# Shaping a minibinder against a bacterial sulfurtransferase

A helical tyrosine stands out at this site on a bacterial sulfurtransferase, offering a ring to pack against and a hydroxyl for hydrogen bonding. Around it lie an isoleucine, threonines and several basic side chains.

Target sequence: MATEVIAGHEISVDDEGFMTDPSEWSEELAQELAKEIHIDALTEDHWKAIRFLREDYAETGETATIRRVSMQTGLTTKQLYRLFPKKPAKKMAYISGLPKPTGCV

Starting minibinder, 84 residues: NSNLMSKKELRKKMRKVVKKYRKKMSKKDVKKLFKIVDGMADAEKEDSVYPILVIVDESPYPEKAKDELNELAEQLLAVLEAEQ

This is the structural model for those sequences.
């Protein structure tokens, strides 16, 4: 378990830099986490995905899959790849302050 | 777009990625990933590629294999866009 400082926010992270304490997350922090992975601005569509992930995690205890995000928000898989290029599941979890999705589904 | 590889070249490179990482995967997963790569290379439009990339992203393949396939998929998407 480690601590990092991102834009003046001290947060608990794992070995890959994912937040380990979801209560330390805020929408302000999310914008800084996005900049860390080269997403300069979070649009309304970005926020739709992020807020869904946070709400869903509070209910299920798991980070939602891309398919579930797409089905529940109405954002297509193409849109999600445009909003979160290359690795949308990983990037969405990172910005949302949620556990890294497992590669074993 | 004179800098674009052909779809045949992209298929070959994607299959090389699968071969490169085969020892870090089960035989079953290697077979699945070859089929995925071939299906991606056969896509006629961008919209057919994105669902396949989601499957790869959510599957338990080695992260470096996923990274390399994503880079090649971006080139495939550029080829398909140019064919529109």
């Amino acid at each position: 378990m480690a601590t990092e400082v991102i834009a003046g926010h001290e947060i608990s992270v794992d070995d890959e830099g994912f937040m380990t304490d979801p209560s330390e997350w805020s929408e302000e922090l999310a914008q800084e986490l996005a900049k860390e992975i080269h997403i300069d601005a979070l649009t309304e569509d970005h926020w739709k995905a992020i807020r869904f992930l946070r709400e869903d995690y509070a209910e299920t205890g798991e980070t939602a899959t891309i398919r579930r995000v797409s089905m529940q928000t109405g954002l297509t898989t193409k849109q999600l790849y445009r909003l979160f290029p290359k690795k949308p599941a990983k990037k969405m979890a990172y910005i949302s302050g949620l556990p890294k999705p497992t590669g074993c589904v | 777009n004179s800098n674009l590889m052909s779809k045949k070249e992209l298929r070959k490179k994607m299959r090389k990625v699968v071969k490169k990482y085969r020892k870090k995967m089960s035989k079953k997963d290697v077979k699945k990933l070859f089929k995925i790569v071939d299906g991606m290379a056969d896509a006629e439009k961008e919209d057919s590629v994105y669902p396949i990339l989601v499957i790869v992203d959510e599957s338990p393949y080695p992260e470096k294999a996923k990274d390399e396939l994503n880079e090649l998929a971006e080139q495939l998407l550029a080829v398909l866009e140019a064919e529109q």

All structures and outcomes here were computed, and no affinity was measured.

Target residues are labelled as such; all others belong to the binder. In the starting model, binder helix 3 laid Y50, L53 and V54 against target Y81, while E58 reached target T65 and I66. From helix 4, D67 and E71 formed salt bridges with target K87 and K86, respectively. Each design was built on the reference, the best sequence so far, and compared with it.

## 1. E71D

E71D left predicted binding unchanged. The shorter acid kept its salt bridge with target K86, although N70 lost a hydrogen bond to that lysine's backbone. The starting design remained the reference.

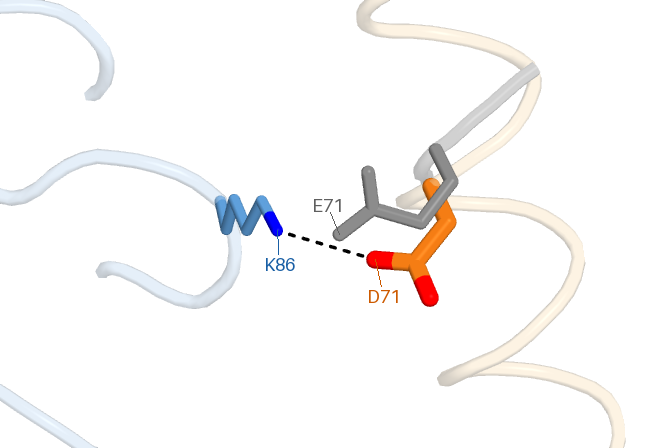
E71D beside target K86, with the old side chain gray, the new one orange and the target residue blue. In every panel, a dashed line is a polar contact in that particular model; some don't hold up in repeat predictions, and the text doesn't count them.

## 2. P60H and E74K

P60H with E74K was predicted to diminish binding. Loop residue P60 had grazed target G103, and E74 had rested against target K86. The mutant could not be placed reliably. Repulsion between lysines was plausible, but neither mutation was isolated.

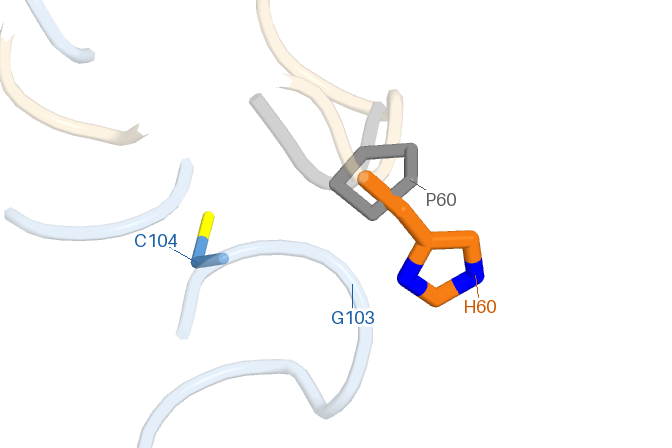
P60H near target G103 and C104.

## 3. L53D and E71Y

L53D with E71Y was computed to be strongly unfavorable. L53 had packed against target Y81 and hydrogen-bonded to it through the backbone, while E71 had paired with target K86. No dependable pose emerged, perhaps because a hydrophobic contact and a charge pair were given up together.

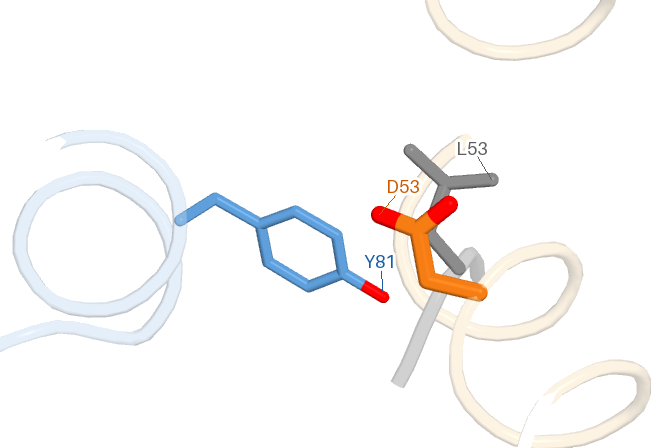
L53D overlaid on the reference pose, with target Y81.

## 4. S59N and E74L

Predicted binding was reduced by S59N with E74L. Loop residue S59 had only brushed target G103. Leucine could in principle have preserved the packing of E74 against target K86, but the pose was uncertain and the cause stayed unresolved.

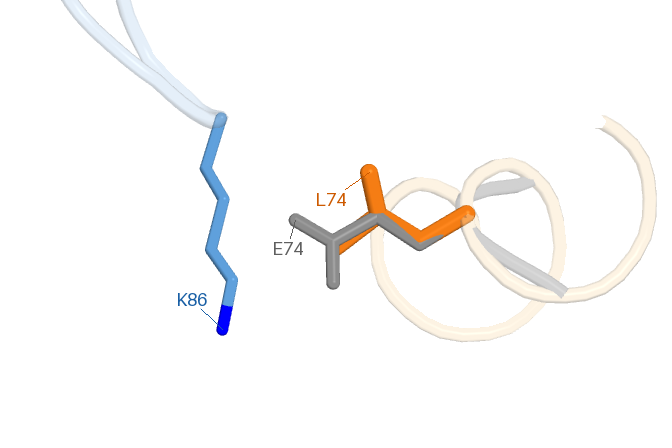
E74L superimposed on the reference pose, with target K86.

## 5. I52L

I52L was computed to be neutral. Neither isomer made a persistent target contact from this helix 3 position, and the mutation was not kept.

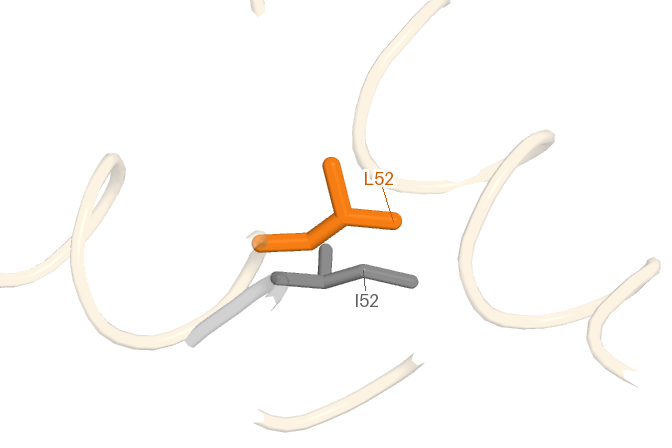
I52L, with no target residue close enough to draw.

## 6. V54A and E58D

V54A with E58D was predicted to boost binding greatly. On helix 3, V54 had touched target I66, T77 and Y81; alanine kept the first contact and made a backbone hydrogen bond with the tyrosine. D58 retained glutamate's contacts with target T65 and I66, adding a salt bridge to target R67 and a hydrogen bond to its backbone.

Nearby, I55 met target R67, D57 exchanged packing on target I66 for a hydrogen bond to target Y81, and E74 paired with target K86, although N70 lost its hydrogen bond. The shorter side chains may have let the helix seat more closely, but neither could be credited alone. This design became the reference.

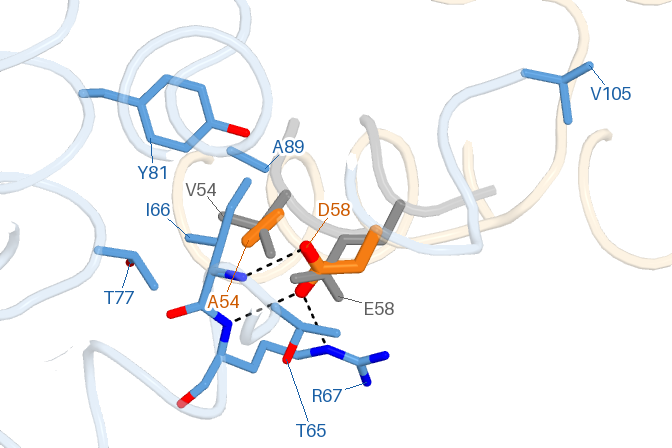
V54A and E58D among target T65, I66, R67, T77 and Y81.

## 7. D57Y and Y61H

With D57Y and Y61H, predicted binding was sharply reduced. Y57 leaned on target I66 in place of the hydrogen bond to target Y81, and loop position 61 lost its faint contact with target G103. The A54 hydrogen bond and the E63 and E71 salt bridges also disappeared, suggesting a disturbance across both helices.

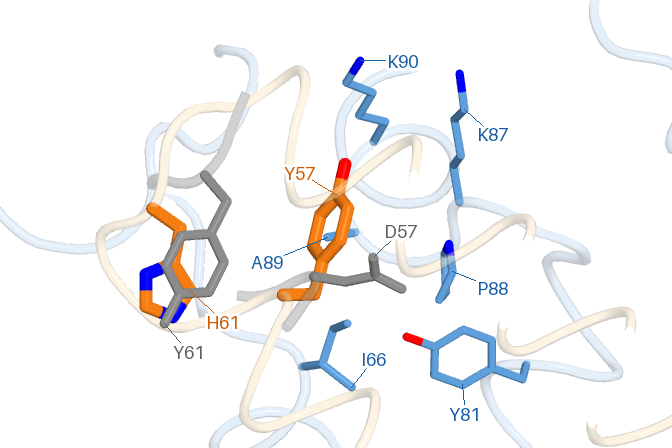
D57Y and Y61H with target I66, Y81 and K87.

## 8. A54I and D67W

A54I with D67W was computed to be highly unfavorable. A54 had sat against target I66 and Y81, and D67 had paired with target K87. No reliable complex was obtained; crowding at 54, the lost charge at 67, or both could have been responsible.

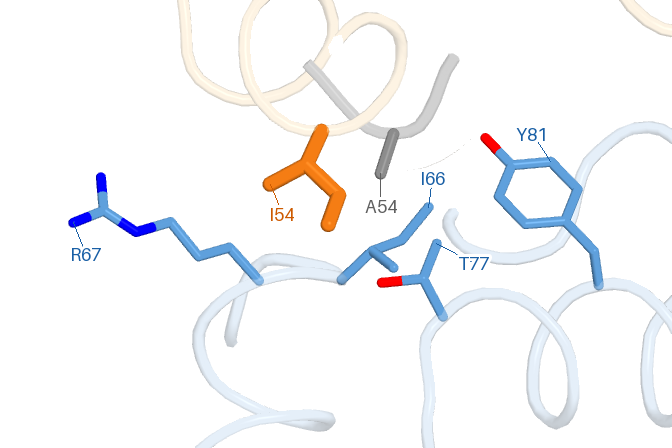
A54I amid target I66, R67, T77 and Y81.

## 9. D57E and D67P

D57E with D67P was predicted to diminish binding severely. The two aspartates had engaged target Y81 and K87, and their replacements gave no trustworthy pose. Proline may have distorted helix 4, while the longer glutamate may have misplaced a hydrogen bond.

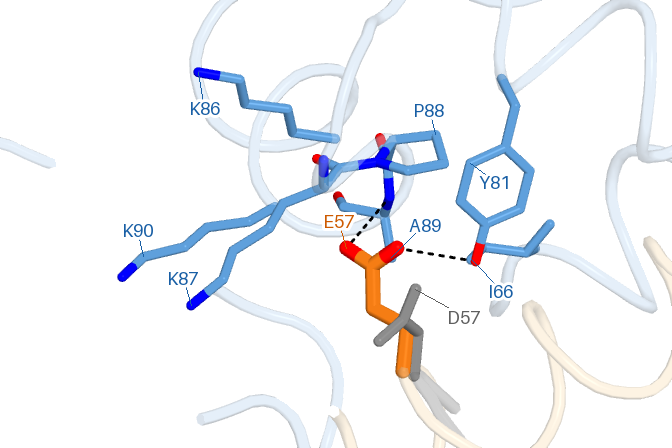
D57E near target I66, Y81 and K87.

## 10. P51E

P51E alone greatly reduced predicted binding. Both residues merely skimmed target T77, yet D47 lost its salt bridge with target K78, and A54 lost its contacts with target I66 and Y81. The effect seemed indirect, with proline perhaps setting the local shape of helix 3.

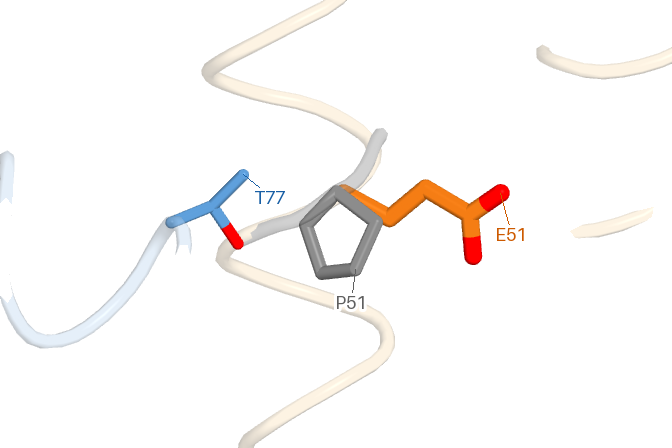
P51E beside target T77.

## 11. E63M

E63M was computed to be very unfavorable. This helix 4 position traded a salt bridge with target K87 for packing against target G103. Despite some new packing along helix 3, L53, A54 and D57 all lost hydrogen bonds to target Y81. The charge pair may therefore have helped orient the whole binder.

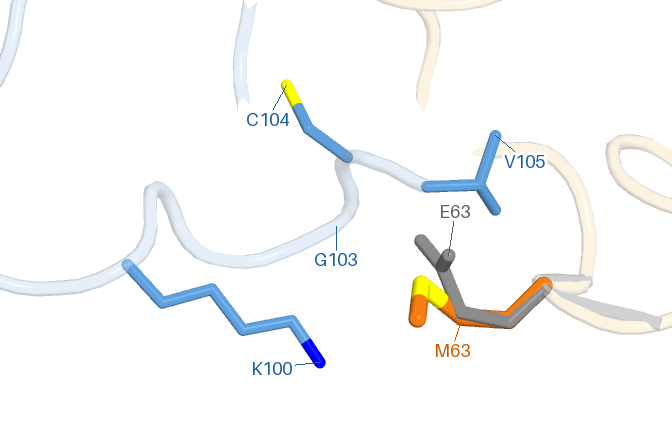
E63M near target G103, C104 and V105, with the old binder laid onto the new pose.

## 12. Y50R and E63K

Predicted binding was much reduced by Y50R with E63K. Y50 had covered target T77, K78 and Y81, and E63 had paired with target K87. The mutant found no convincing placement, plausibly because both mutations brought positive charge toward target lysines.

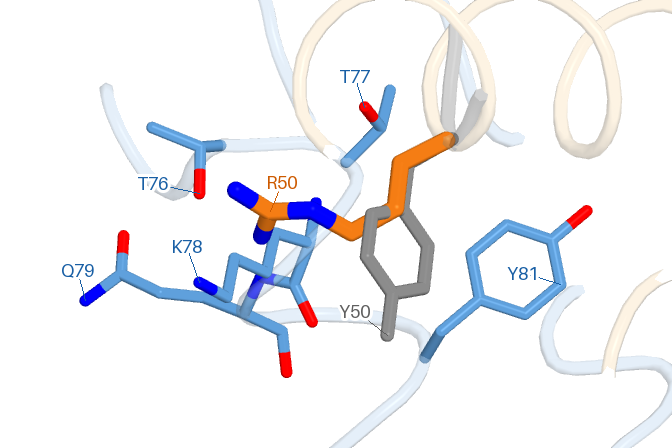
Y50R overlaid on the reference pose, with target T77, K78 and Y81.

## 13. D58Y and E63W

D58Y with E63W was predicted to diminish binding greatly. Bulky aromatics replaced the acids that had paired with target R67 and K87. The pose became uncertain, and lost charge could not be separated from added size.

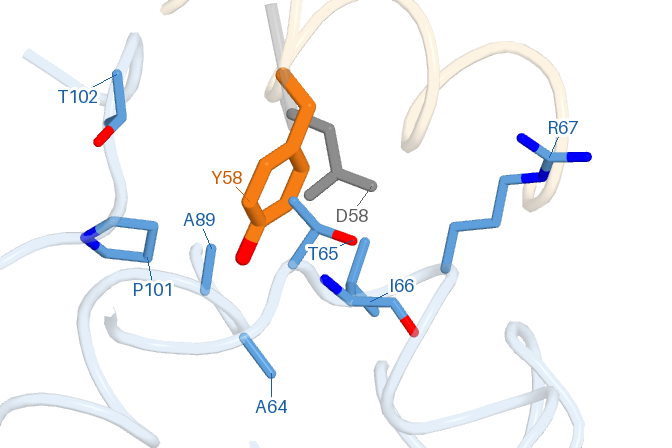
D58Y with target T65, I66 and R67.

## 14. S48V

S48V was computed to be strongly unfavorable. S48, on helix 3, had no lasting target contact and the mutant had no reliable pose, so contacts did not explain the result.

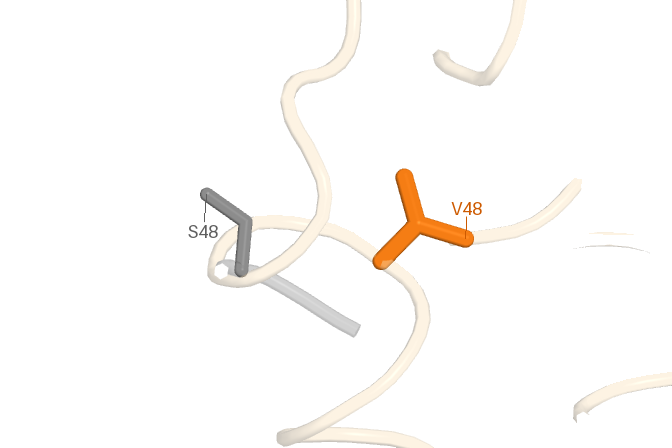
S48V laid onto the reference pose, with no target residue near enough to draw.

## 15. P60G

After P60G, predicted binding was essentially unchanged. Proline had brushed target G103, and glycine lightly touched target T102 and G103. The ring appeared dispensable in this loop, but design 6 stayed the reference.

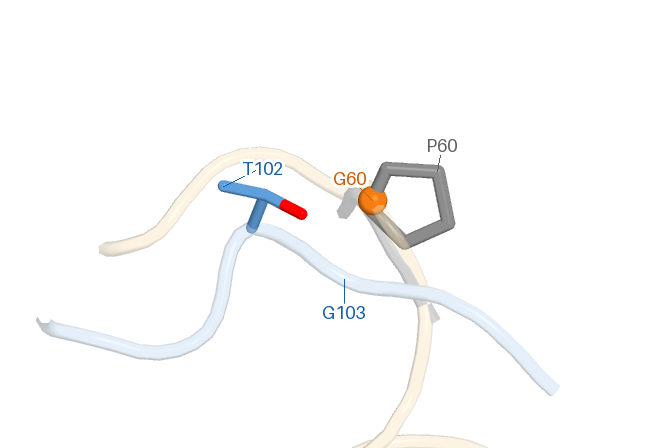
P60G beside target T102 and G103.

## 16. D58I

D58I sharply reduced predicted binding. Isoleucine lacked the carboxylate needed to pair with target R67 and accept hydrogen bonds from the target backbone. No secure pose was found, suggesting that hydrophobic packing could not replace those interactions.

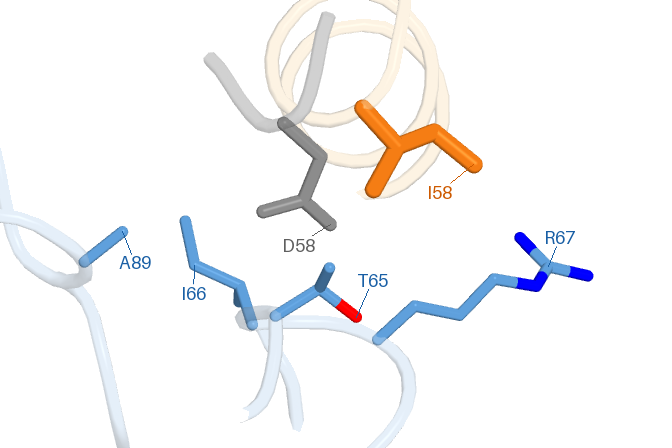
D58I among target T65, I66, R67 and A89.

## 17. D58F

D58F was computed to be highly unfavorable as well. The aspartate's contacts with target T65, I66 and R67 again gave way to an uncertain pose. With both branched and aromatic replacements faring poorly, the position appeared to need a polar, probably acidic, group.

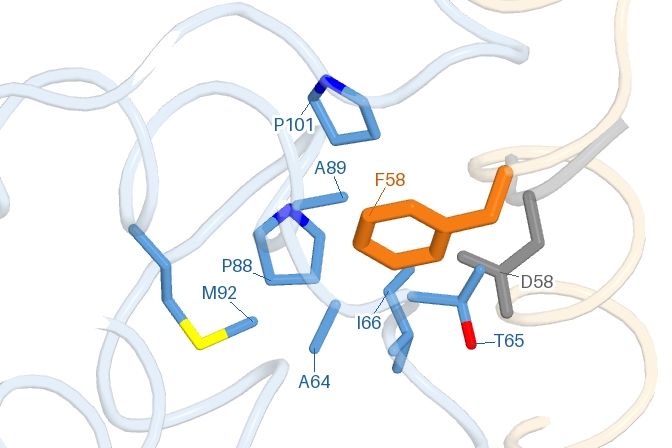
D58F superimposed on the reference pose, with target T65, I66 and A89.

## 18. E74Y

E74Y was predicted to boost binding. On helix 4, the salt bridge with target K86 was replaced by packing against that lysine and a hydrogen bond to its backbone. N70 regained its own bond to that backbone, A54 touched target T77, and E63 met target V105.

Tyrosine probably suited the position by combining a broad surface with a hydrogen-bonding hydroxyl, which the leucine and lysine of the earlier double mutants lacked. This design became the reference.

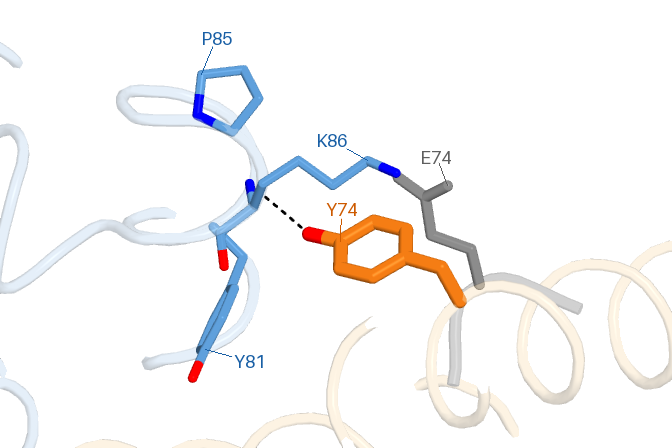
E74Y with target Y81, P85 and K86.

## 19. D47I and A54Y

D47I with A54Y greatly reduced predicted binding. D47 had paired with target K78, and A54 had fitted against target I66, T77 and Y81. The mutant could not be positioned with confidence. A lost salt bridge and an oversized ring were both plausible causes.

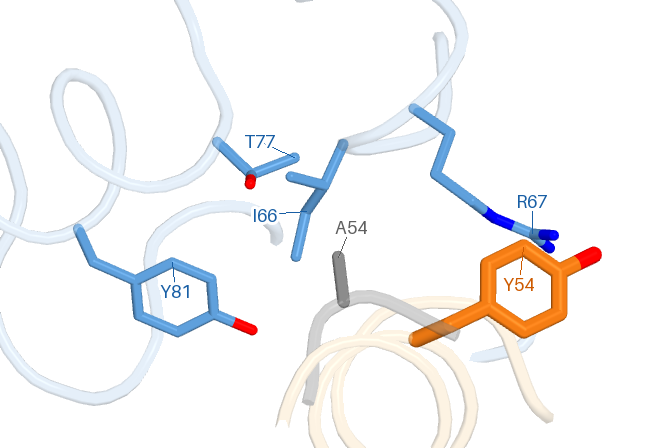
A54Y overlaid on the reference pose, with target I66, R67, T77 and Y81.

## What the target wants from a binder

Design 18, carrying V54A, E58D and E74Y, was the best overall. Its interface was modelled with confidence, and its predicted binding was greatly improved over the start.

Final sequence: NSNLMSKKELRKKMRKVVKKYRKKMSKKDVKKLFKIVDGMADAEKEDSVYPILAIVDDSPYPEKAKDELNELAYQLLAVLEAEQ

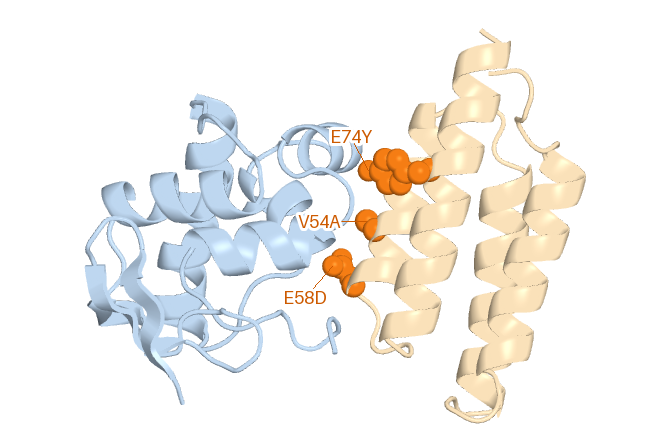
The final complex, with the target pale blue, the binder pale orange and the side chains changed by V54A, E58D and E74Y as orange spheres.

The predictions favored a close-fitting helix 3, with aromatic Y50 and aliphatic L53 against target Y81, a small residue at 54, and D57 hydrogen-bonded to that target tyrosine. These preferences were tentative, since each position was only mutated alongside another.

Around this core, they favored acids facing the target's basic residues: E46 and D47 toward target K78, D58 toward target R67 and the adjoining backbone, and E63 and D67 toward target K87. Single mutations supported D58 and E63 most directly. Position 74 was the exception, where tyrosine against target K86 was computed to be better than a salt bridge.

The predictions argued against hydrophobic residues at 58 or 63 and, less certainly, against bulk at 54 or positive charge near target lysines. They also favored keeping S48 and P51, where mutations were costly despite little or no direct contact with the target.